# Fitting an antibody to an acidic patch on a firefly ubiquitin ligase

Burying a carboxylate strips away its water, and a binder must repay that cost with well-placed partners. That is the problem posed by this site on an E3 ubiquitin-protein ligase from Lampyridae, where acidic residues sit among aromatic and aliphatic side chains, mostly on loops. However plausible they look, all structures and binding effects here are predictions, not measurements.

Target: MVSIKCKRCRNSILGNGECATLINAHGVKGSNEPQSCSSILEENLFYIDEEQLPDWIHSIVVDAHWSKGKLNCPHCKARIGSFDFVSGVKCACDEYILPPVHIINSKVDIIRL

Starting antibody Fv: VH: DVQLQESGPGLVKPSQSLSLTCTVTGYSITGPSSLNWIRQFPGNKLEWMGYIRASGLTYYNPSLKSRISITRDTSKNQFFLQLNSVTTEDTATYYCAITVNSLFYWGQGTLVTVSA VL: DIVLTQSPTIMSVSPGEKVTLTCSASSSFGSYKLYWYQQKPGSSPKVWIYSASNLASGVPARFSGSGSGTSYSLTISSMEAEDAASYFCLQRIREPYTFGGGTKLELK

Predicted starting complex, target first:
């Protein structure tokens, strides 16, 4: 479980009392197995379990009819991520389709709870 | 261990409302989860009915239109199904389910028969 | 809505035979939210395979799952009597969540 803050404005992108569940590029929460897939090893993106999306992200996804789009900080509008339910982009190891919702690591601070 | 138990009337008359309770033990429903209702018709077809998230946000299967309501009582660690204007086609085994770590944990199921 | 189609509805298999159950999706989605459930009469469904290919705890190694996009399968390398059950696929990538119609696997 984590809390996530926008680097630009320092506000949490989660609602009051919310925390996020991060999953890796293969859709797994945490990983104890050895991994050679660069999509997992490169920590440029963090993925959010789409069943536990913050409510504001879920609303955007529903309004977009599960298509694709950008995620901007709800406070300062800085680009912090994107979603893509349609393209089916595979991970670097070609074994898995990447999770549809991601946050750009360089745009946020992740606080382990 | 996460455990779920459905309770409520086993028989409901047509045009009335179906009301069920799911009691959850071994996990707080205020924790990260979704609280789901799923039903299984005679003939074994499964239908996801909807959920309520820990935030209180709900999403319902469009097949149920405005007949469904899912609510919760966090102080009792319970959540509820109400299905209005039932017909005999709503006869099914009703399961509650909670998502923890991306897996459903299912209740035992309770048969609800809609009959005059 | 994503429609999951499982066929055949019933499959009869001799002990020791390889079994392949299929689940076809009406649109492509991420395999990590594709699940298989086993259900025996009188019991609730039990997760059998999660994320298309990972066996749930306690599932025998003769089971495997594969697939991506719109085509998924569950394979039993050698049929055992205890494997006779109904098997359902489920997608949870987007609401409404949907189940396949199921395949009843019987021992011949």
């Amino acid at each position: 479980m984590v809390s996530i803050k926008c680097k630009r404005c320092r506000n949490s992108i989660l609602g009051n009392g919310e925390c996020a569940t991060l999953i890796n590029a293969h859709g797994v929460k945490g990983s104890n197995e050895p991994q050679s897939c660069s999509s997992i090893l490169e920590e440029n993106l963090f993925y959010i379990d789409e069943e536990q999306l913050p409510d504001w992200i879920h609303s955007i996804v529903v309004d977009a009819h599960w298509s694709k789009g950008k995620l901007n900080c709800p406070h300062c509008k800085a680009r912090i991520g994107s979603f893509d339910f349609v393209s089916g982009v595979k991970c670097a190891c070609d074994e898995y389709i990447l999770p549809p919702v991601h946050i750009i690591n360089s745009k946020v601070d992740i606080i382990r709870l | 261990d996460v455990q779920l138990q459905e309770s409520g009337p086993g028989l409901v008359k047509p045009s009335q409302s179906l009301s069920l309770t799911c009691t959850v033990t071994g996990y707080s429903i205020t924790g990260p989860s979704s609280l789901n209702w799923i039903r299984q018709f005679p003939g074994n077809k499964l239908e996801w009915m909807g959920y309520i998230r820990a935030s209180g946000l709900t999403y319902y299967n469009p097949s149920l239109k405005s007949r469904i309501s899912i609510t919760r009582d966090t102080s009792k660690n319970q959540f509820f199904l109400q299905l209005n204007s039932v017909t005999t086609e709503d006869t099914a085994t009703y399961y509650c389910a909670i998502t923890v770590n991306s897996l459903f944990y299912w209740g035992q199921g309770t048969l609800v028969t809609v009959s005059a | 809505d994503i429609v999951l189609t499982q066929s055949p509805t019933i499959m009869s298999v001799s002990p020791g035979e390889k079994v392949t159950l299929t689940c076809s999706a009406s649109s492509s989605f991420g395999s990590y939210k594709l699940y298989w459930y086993q259900q025996k009469p009188g019991s609730s469904p039990k997760v059998w395979i999660y994320s298309a290919s990972n066996l749930a705890s306690g599932v025998p190694a003769r089971f495997s799952g594969s697939g991506s996009g719109t085509s998924y399968s569950l394979t039993i390398s050698s049929m055992e009597a205890e494997d006779a059950a109904s098997y359902f696929c489920l997608q949870r990538i987007r609401e409404p969540y949907t189940f396949g119609g199921g395949t009843k696997l019987e021992l011949k």

Numbering runs sequentially along each chain. Binder residues carry H: (heavy) or L: (light), and target residues have no prefix. Each step edits the best design so far, the incumbent.

## The light chain near Ile97 and Glu50

The first step models L:F29L, which appears to impair binding. L:Phe29, in CDR-L1, only grazes Ile97, yet the leucine variant has no reliable pose. So faint a contact explains little, though the ring may support its own loop.

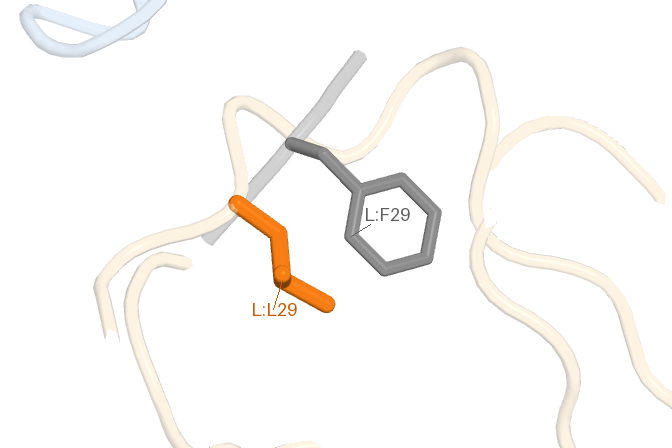
L:F29L, with the old side chain gray and the new one orange; target residues, blue in these close-ups, are too distant to appear here. These views use one predicted model apiece and draw its polar contacts as dashes; the text counts only contacts that most of the models share.

Per the model, H:N101S with L:I93K probably lowers affinity sharply. H:Asn101 in CDR-H3 hydrogen-bonds to Lys29, while L:Ile93 in CDR-L3 rests against Glu50, Phe85 and Pro100. The variant finds no dependable placement. Serine may be too short, or lysine ill suited to partly nonpolar surroundings.

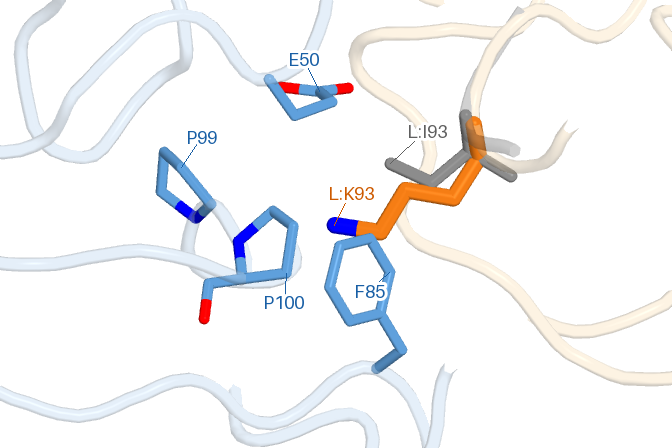
L:I93K overlaid on the earlier pose, beside Glu50, Phe85, Pro99 and Pro100.

The H:T99L plus L:I93V variant should bind more tightly than the incumbent. H:Leu99 brushes Glu51 just as threonine does, and the smaller L:Val93 keeps Glu50 but gives up Phe85 and Pro100. These contacts do not explain the gain, and neither edit can claim it alone. Both are carried forward.

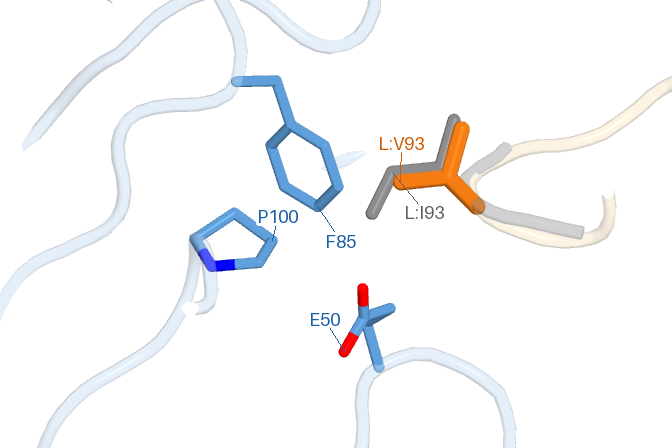
L:I93V with Glu50, Phe85 and Pro100.

## CDR-H2 and the target helix

Should H:L57R be adopted, the target is expected to be held far more weakly. H:Leu57 lies against Asp55, and with arginine no convincing complex emerges. A nearby acid does not guarantee a salt bridge: H:Ser55 already engages Asp55, and a long cation may crowd it.

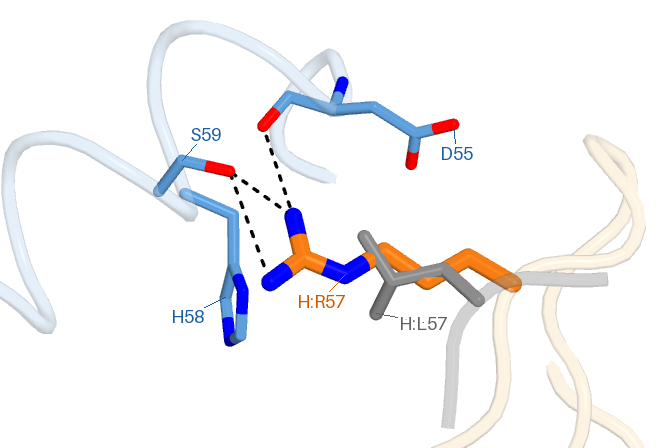
H:L57R near Asp55, His58 and Ser59.

Calculations indicate that H:Y59L with H:L99V disfavors complex formation. H:Tyr59 lies on Val62 and Trp66, whereas leucine makes no lasting contact. Position H:99 still skims Glu51, and the bond from H:Tyr51 to His58 disappears. Lost aromatic packing is a plausible cause, though the edits are not separated.

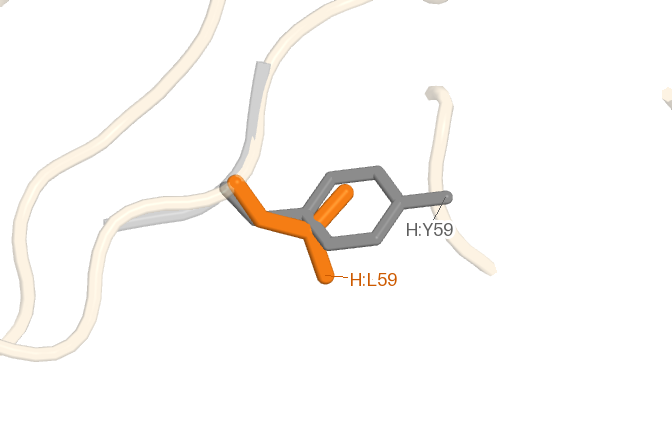
H:Y59L, with the old binder overlaid on the new pose and no target residue close enough to draw.

## CDR-L1 and CDR-L2

The binder carrying L:G30R is predicted to underperform the incumbent by a wide margin. L:Gly30 sits just within reach of Ile97, and the arginine variant cannot be placed reliably. The loop may need glycine's backbone freedom, or may lack room for a large side chain.

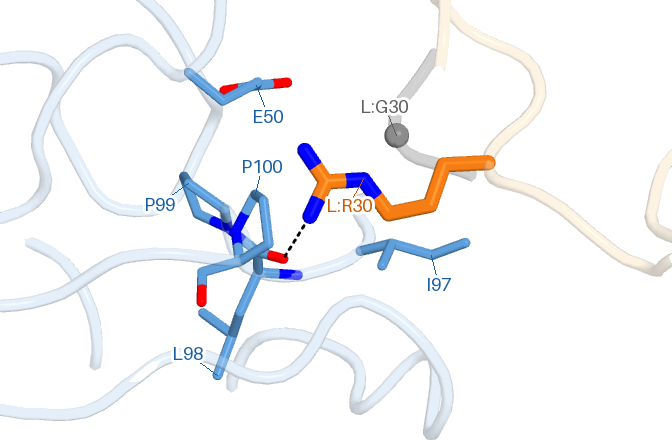
L:G30R near Glu50 and the stretch from Ile97 to Pro100.

Modeled next is L:Y35L, which appears to enhance binding. Both residues merely graze Glu51, so the effect is probably indirect, with the smaller side chain letting the loops resettle. H:Ser102 gains hydrogen bonds to Asp49 and Gln52, and H:Pro32 reaches Cys19, although contacts with His58, Val62 and Ile23 are lost. This variant becomes the incumbent.

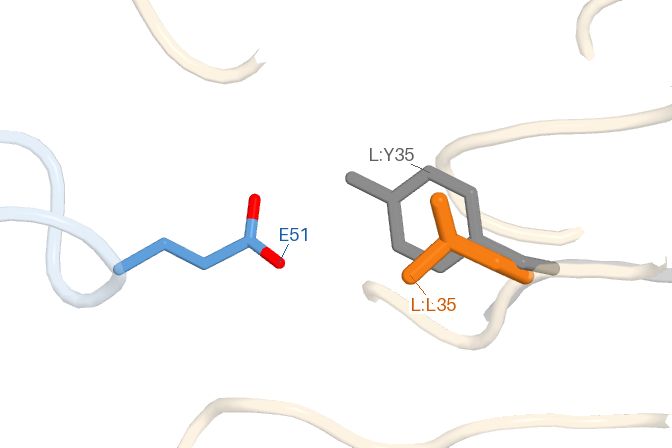
L:Y35L beside Glu51.

According to the model, L:N54Y probably lowers affinity greatly. L:Asn54 in CDR-L2 has no stable partner, while tyrosine packs and hydrogen-bonds with Tyr96. However, L:Tyr32 trades its bond to the His26 backbone for Gly27, Glu50 and Pro99, and contacts from L:Ser31 to Glu50 and H:Ser102 to Gln52 are lost. The new ring seems to unsettle the surrounding interface.

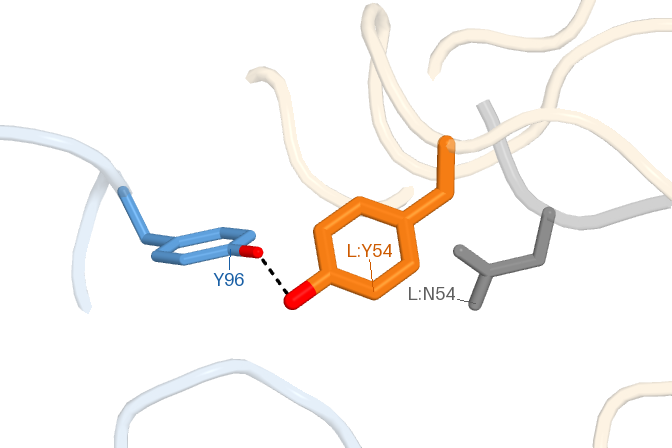
L:N54Y beside Tyr96.

## Around the acidic loop

The L:R92Y variant should bind far less tightly than the incumbent. L:Arg92 in CDR-L3 lies along Glu51 and forms a salt bridge with it, and the tyrosine variant has no trustworthy pose. A neutral ring presumably cannot compensate that carboxylate.

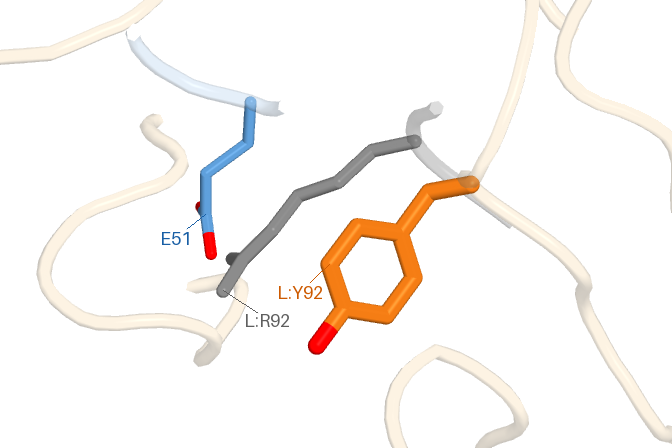
L:R92Y beside Glu51.

With H:R53G and H:L99V, the predicted hold on the target is much weaker. H:Arg53 bonds to the Leu53 backbone, pairs with Asp55 and leans on His58, while H:Leu99 now rests on Gln52. No clear complex forms. Glycine can replace none of arginine's side-chain interactions, making it the likelier culprit, but valine may contribute.

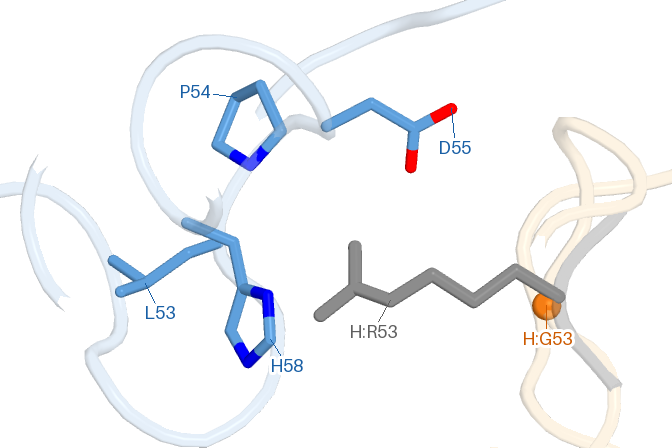
H:R53G overlaid on the earlier pose, with Leu53, Pro54, Asp55 and His58.

Calculations indicate that H:V100L with L:R94Y strongly disfavors the complex. Position H:100 loses its faint touch on Gln52. L:Tyr94 keeps arginine's contact with Trp66, adds Phe85 and bonds to the backbone of Phe85 and Val86. Meanwhile, the links from H:Ser102 to Gln52, L:Ser31 to Glu50 and H:Pro32 to Cys19 break, which may outweigh the gains.

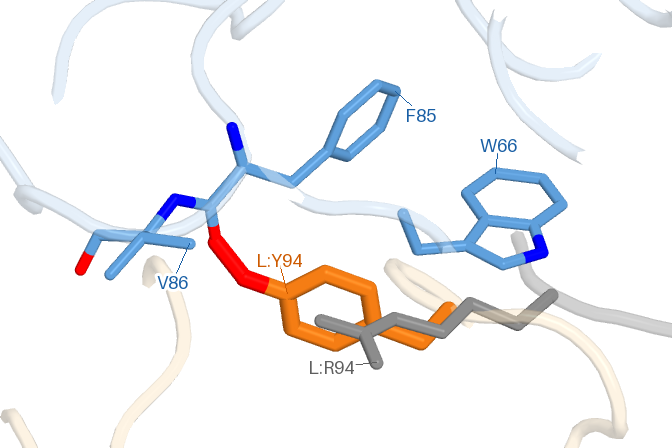
L:R94Y with Trp66, Phe85 and Val86.

Carrying H:L99Y and L:S31H, the binder is expected to underperform the incumbent. H:Tyr99 keeps Gln52 and adds a hydrogen bond to Glu51, but L:His31 abandons serine's bond to Glu50 for packing on Ile97. The bond from H:Ser102 to Gln52 also goes, as do contacts with His26 and Gly27. Added bulk may disturb the polar network.

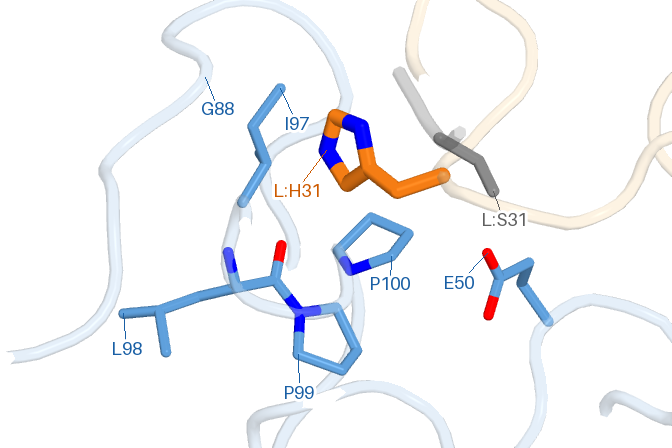
L:S31H near Glu50, Gly88 and Ile97 through Pro100.

## The Tyr96 flank

This step models L:Y32S with L:N54Y, and the pair appears to enhance binding. L:Tyr32 bonds to the His26 backbone and packs on Tyr96, whereas serine bonds to the Ile97 backbone. L:Tyr54 now covers Val28, Glu33 and Tyr96 and hydrogen-bonds to Glu33. L:Tyr50 reaches Val28, L:Ser53 bonds to Tyr96, and the H:Leu99 backbone bonds to Gln52.

Since L:N54Y alone fares badly on the same incumbent, the serine makes the difference in this pairing, perhaps because two tyrosines compete for the space around Tyr96. L:Y32S alone is untested. Both edits are kept.

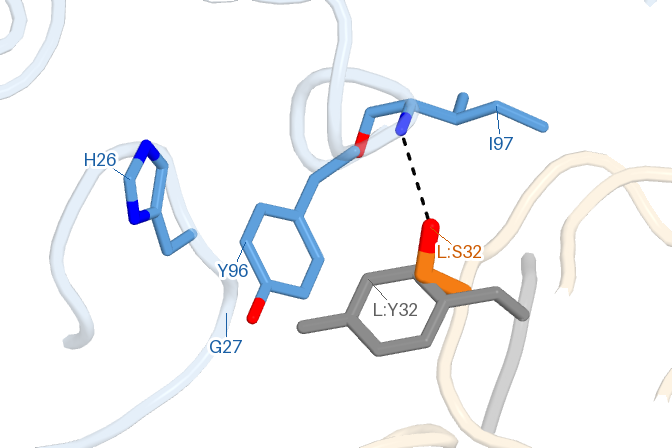
L:Y32S with His26, Gly27, Tyr96 and Ile97.

Per the model, L:F29V with L:Y54F probably reduces affinity steeply. L:Phe29 now just brushes Phe85, and phenylalanine at L:54 lacks the hydroxyl that bonds to Glu33. The variant has no settled pose. Because L:F29L also does poorly, the missing hydroxyl cannot take the blame alone.

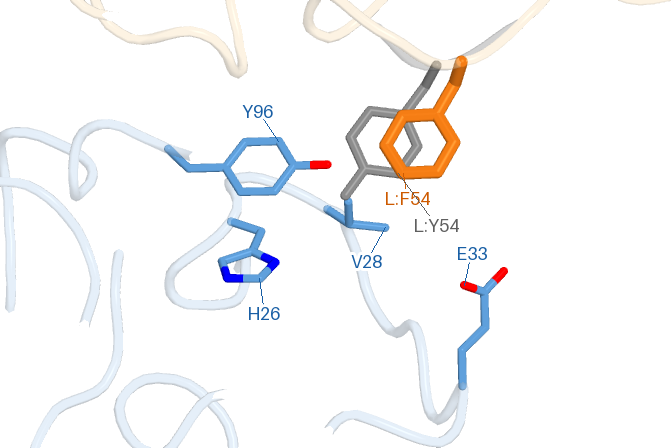
L:Y54F among His26, Val28, Glu33 and Tyr96.

## Asp49 and the edges of the site

The H:S102R plus L:S51L variant should bind about as well as the incumbent, which stays. H:Arg102 turns serine's hydrogen bond with Asp49 into a salt bridge, keeps Gln52 and reaches Thr21, Gly27 and Lys29. L:Leu51 firms up faint contacts with Gly27 and Val28. Yet the backbone bonds of H:Leu99 and H:Asn101 to the target vanish, so gains and losses may cancel.

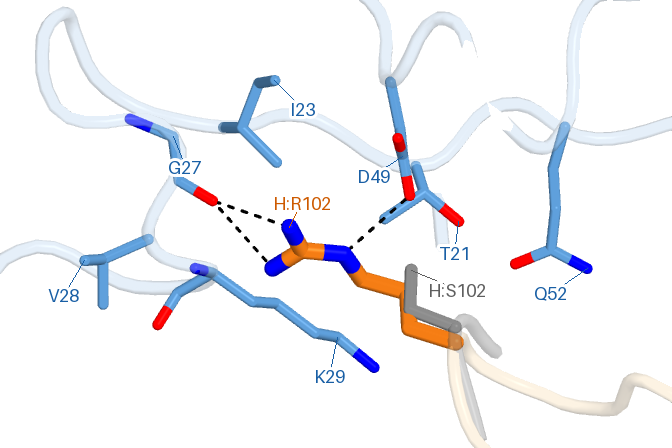
H:S102R with Thr21, Gly27, Lys29, Asp49 and Gln52.

Should L:K33N be adopted, the target is predicted to be held far more weakly. L:Lys33 in CDR-L1 forms salt bridges with Asp49 and Glu50, touches Glu51 and bonds to the Gly27 backbone. With asparagine, no credible pose remains, probably because a short, neutral amide cannot serve this cluster of acids.

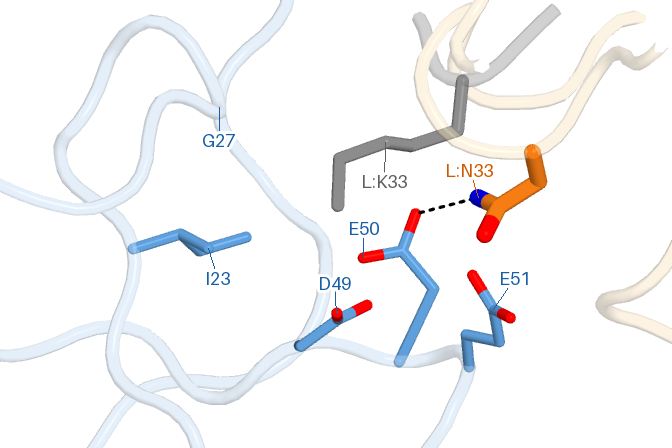
L:K33N with Ile23, Gly27, Asp49, Glu50 and Glu51.

Calculations indicate that H:P32G with L:R94F heavily disfavors complex formation. H:Pro32 in CDR-H1 sits against Met1 and Cys19, L:Arg94 lies on Trp66, and the variant's placement is uncertain. Glycine may loosen the loop, and both aromatic replacements at L:94 occur in poor variants, but neither effect is isolated.

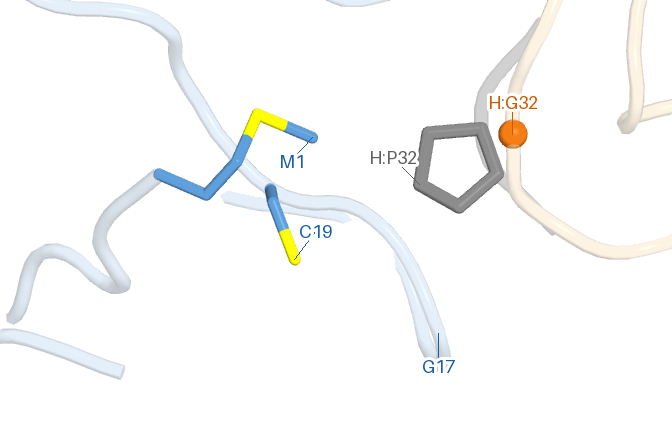
H:P32G overlaid on the earlier pose, near Met1, Gly17 and Cys19.

## What this target wants

The best design combines H:T99L, L:Y32S, L:Y35L, L:N54Y and L:I93V. It has a confidently modeled interface and is predicted to bind far better than the start.

Final design: VH: DVQLQESGPGLVKPSQSLSLTCTVTGYSITGPSSLNWIRQFPGNKLEWMGYIRASGLTYYNPSLKSRISITRDTSKNQFFLQLNSVTTEDTATYYCAILVNSLFYWGQGTLVTVSA VL: DIVLTQSPTIMSVSPGEKVTLTCSASSSFGSSKLLWYQQKPGSSPKVWIYSASYLASGVPARFSGSGSGTSYSLTISSMEAEDAASYFCLQRVREPYTFGGGTKLELK

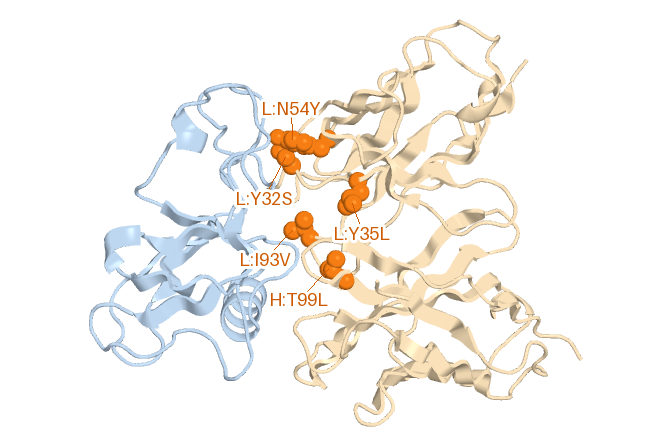
The final complex, with the target pale blue, the binder pale orange and side chains that differ from the start as orange spheres.

The predictions favor long cations facing the acids: L:Lys33 at Asp49 and Glu50, L:Arg92 at Glu51 and, less cleanly tested, H:Arg53 at Asp55. Around them, small polar residues supply hydrogen bonds, notably L:Ser31, H:Ser55, H:Asn101 and H:Ser102, while the CDR-H3 backbone engages Gln52 and Lys29.

On the Tyr96 flank, they favor tyrosine at L:54 when paired with serine at L:32. Modest aliphatic residues suit L:35 and H:57, and apparently L:93 and H:99. L:Phe29 and L:Gly30 are best retained despite their slight contacts, as, on weaker evidence, are H:Pro32, H:Tyr59 and L:Arg94.

They argue against removing the established salt bridges, adding arginine simply because an acid is near, and introducing bulk that wins local contacts while breaking hydrogen bonds elsewhere.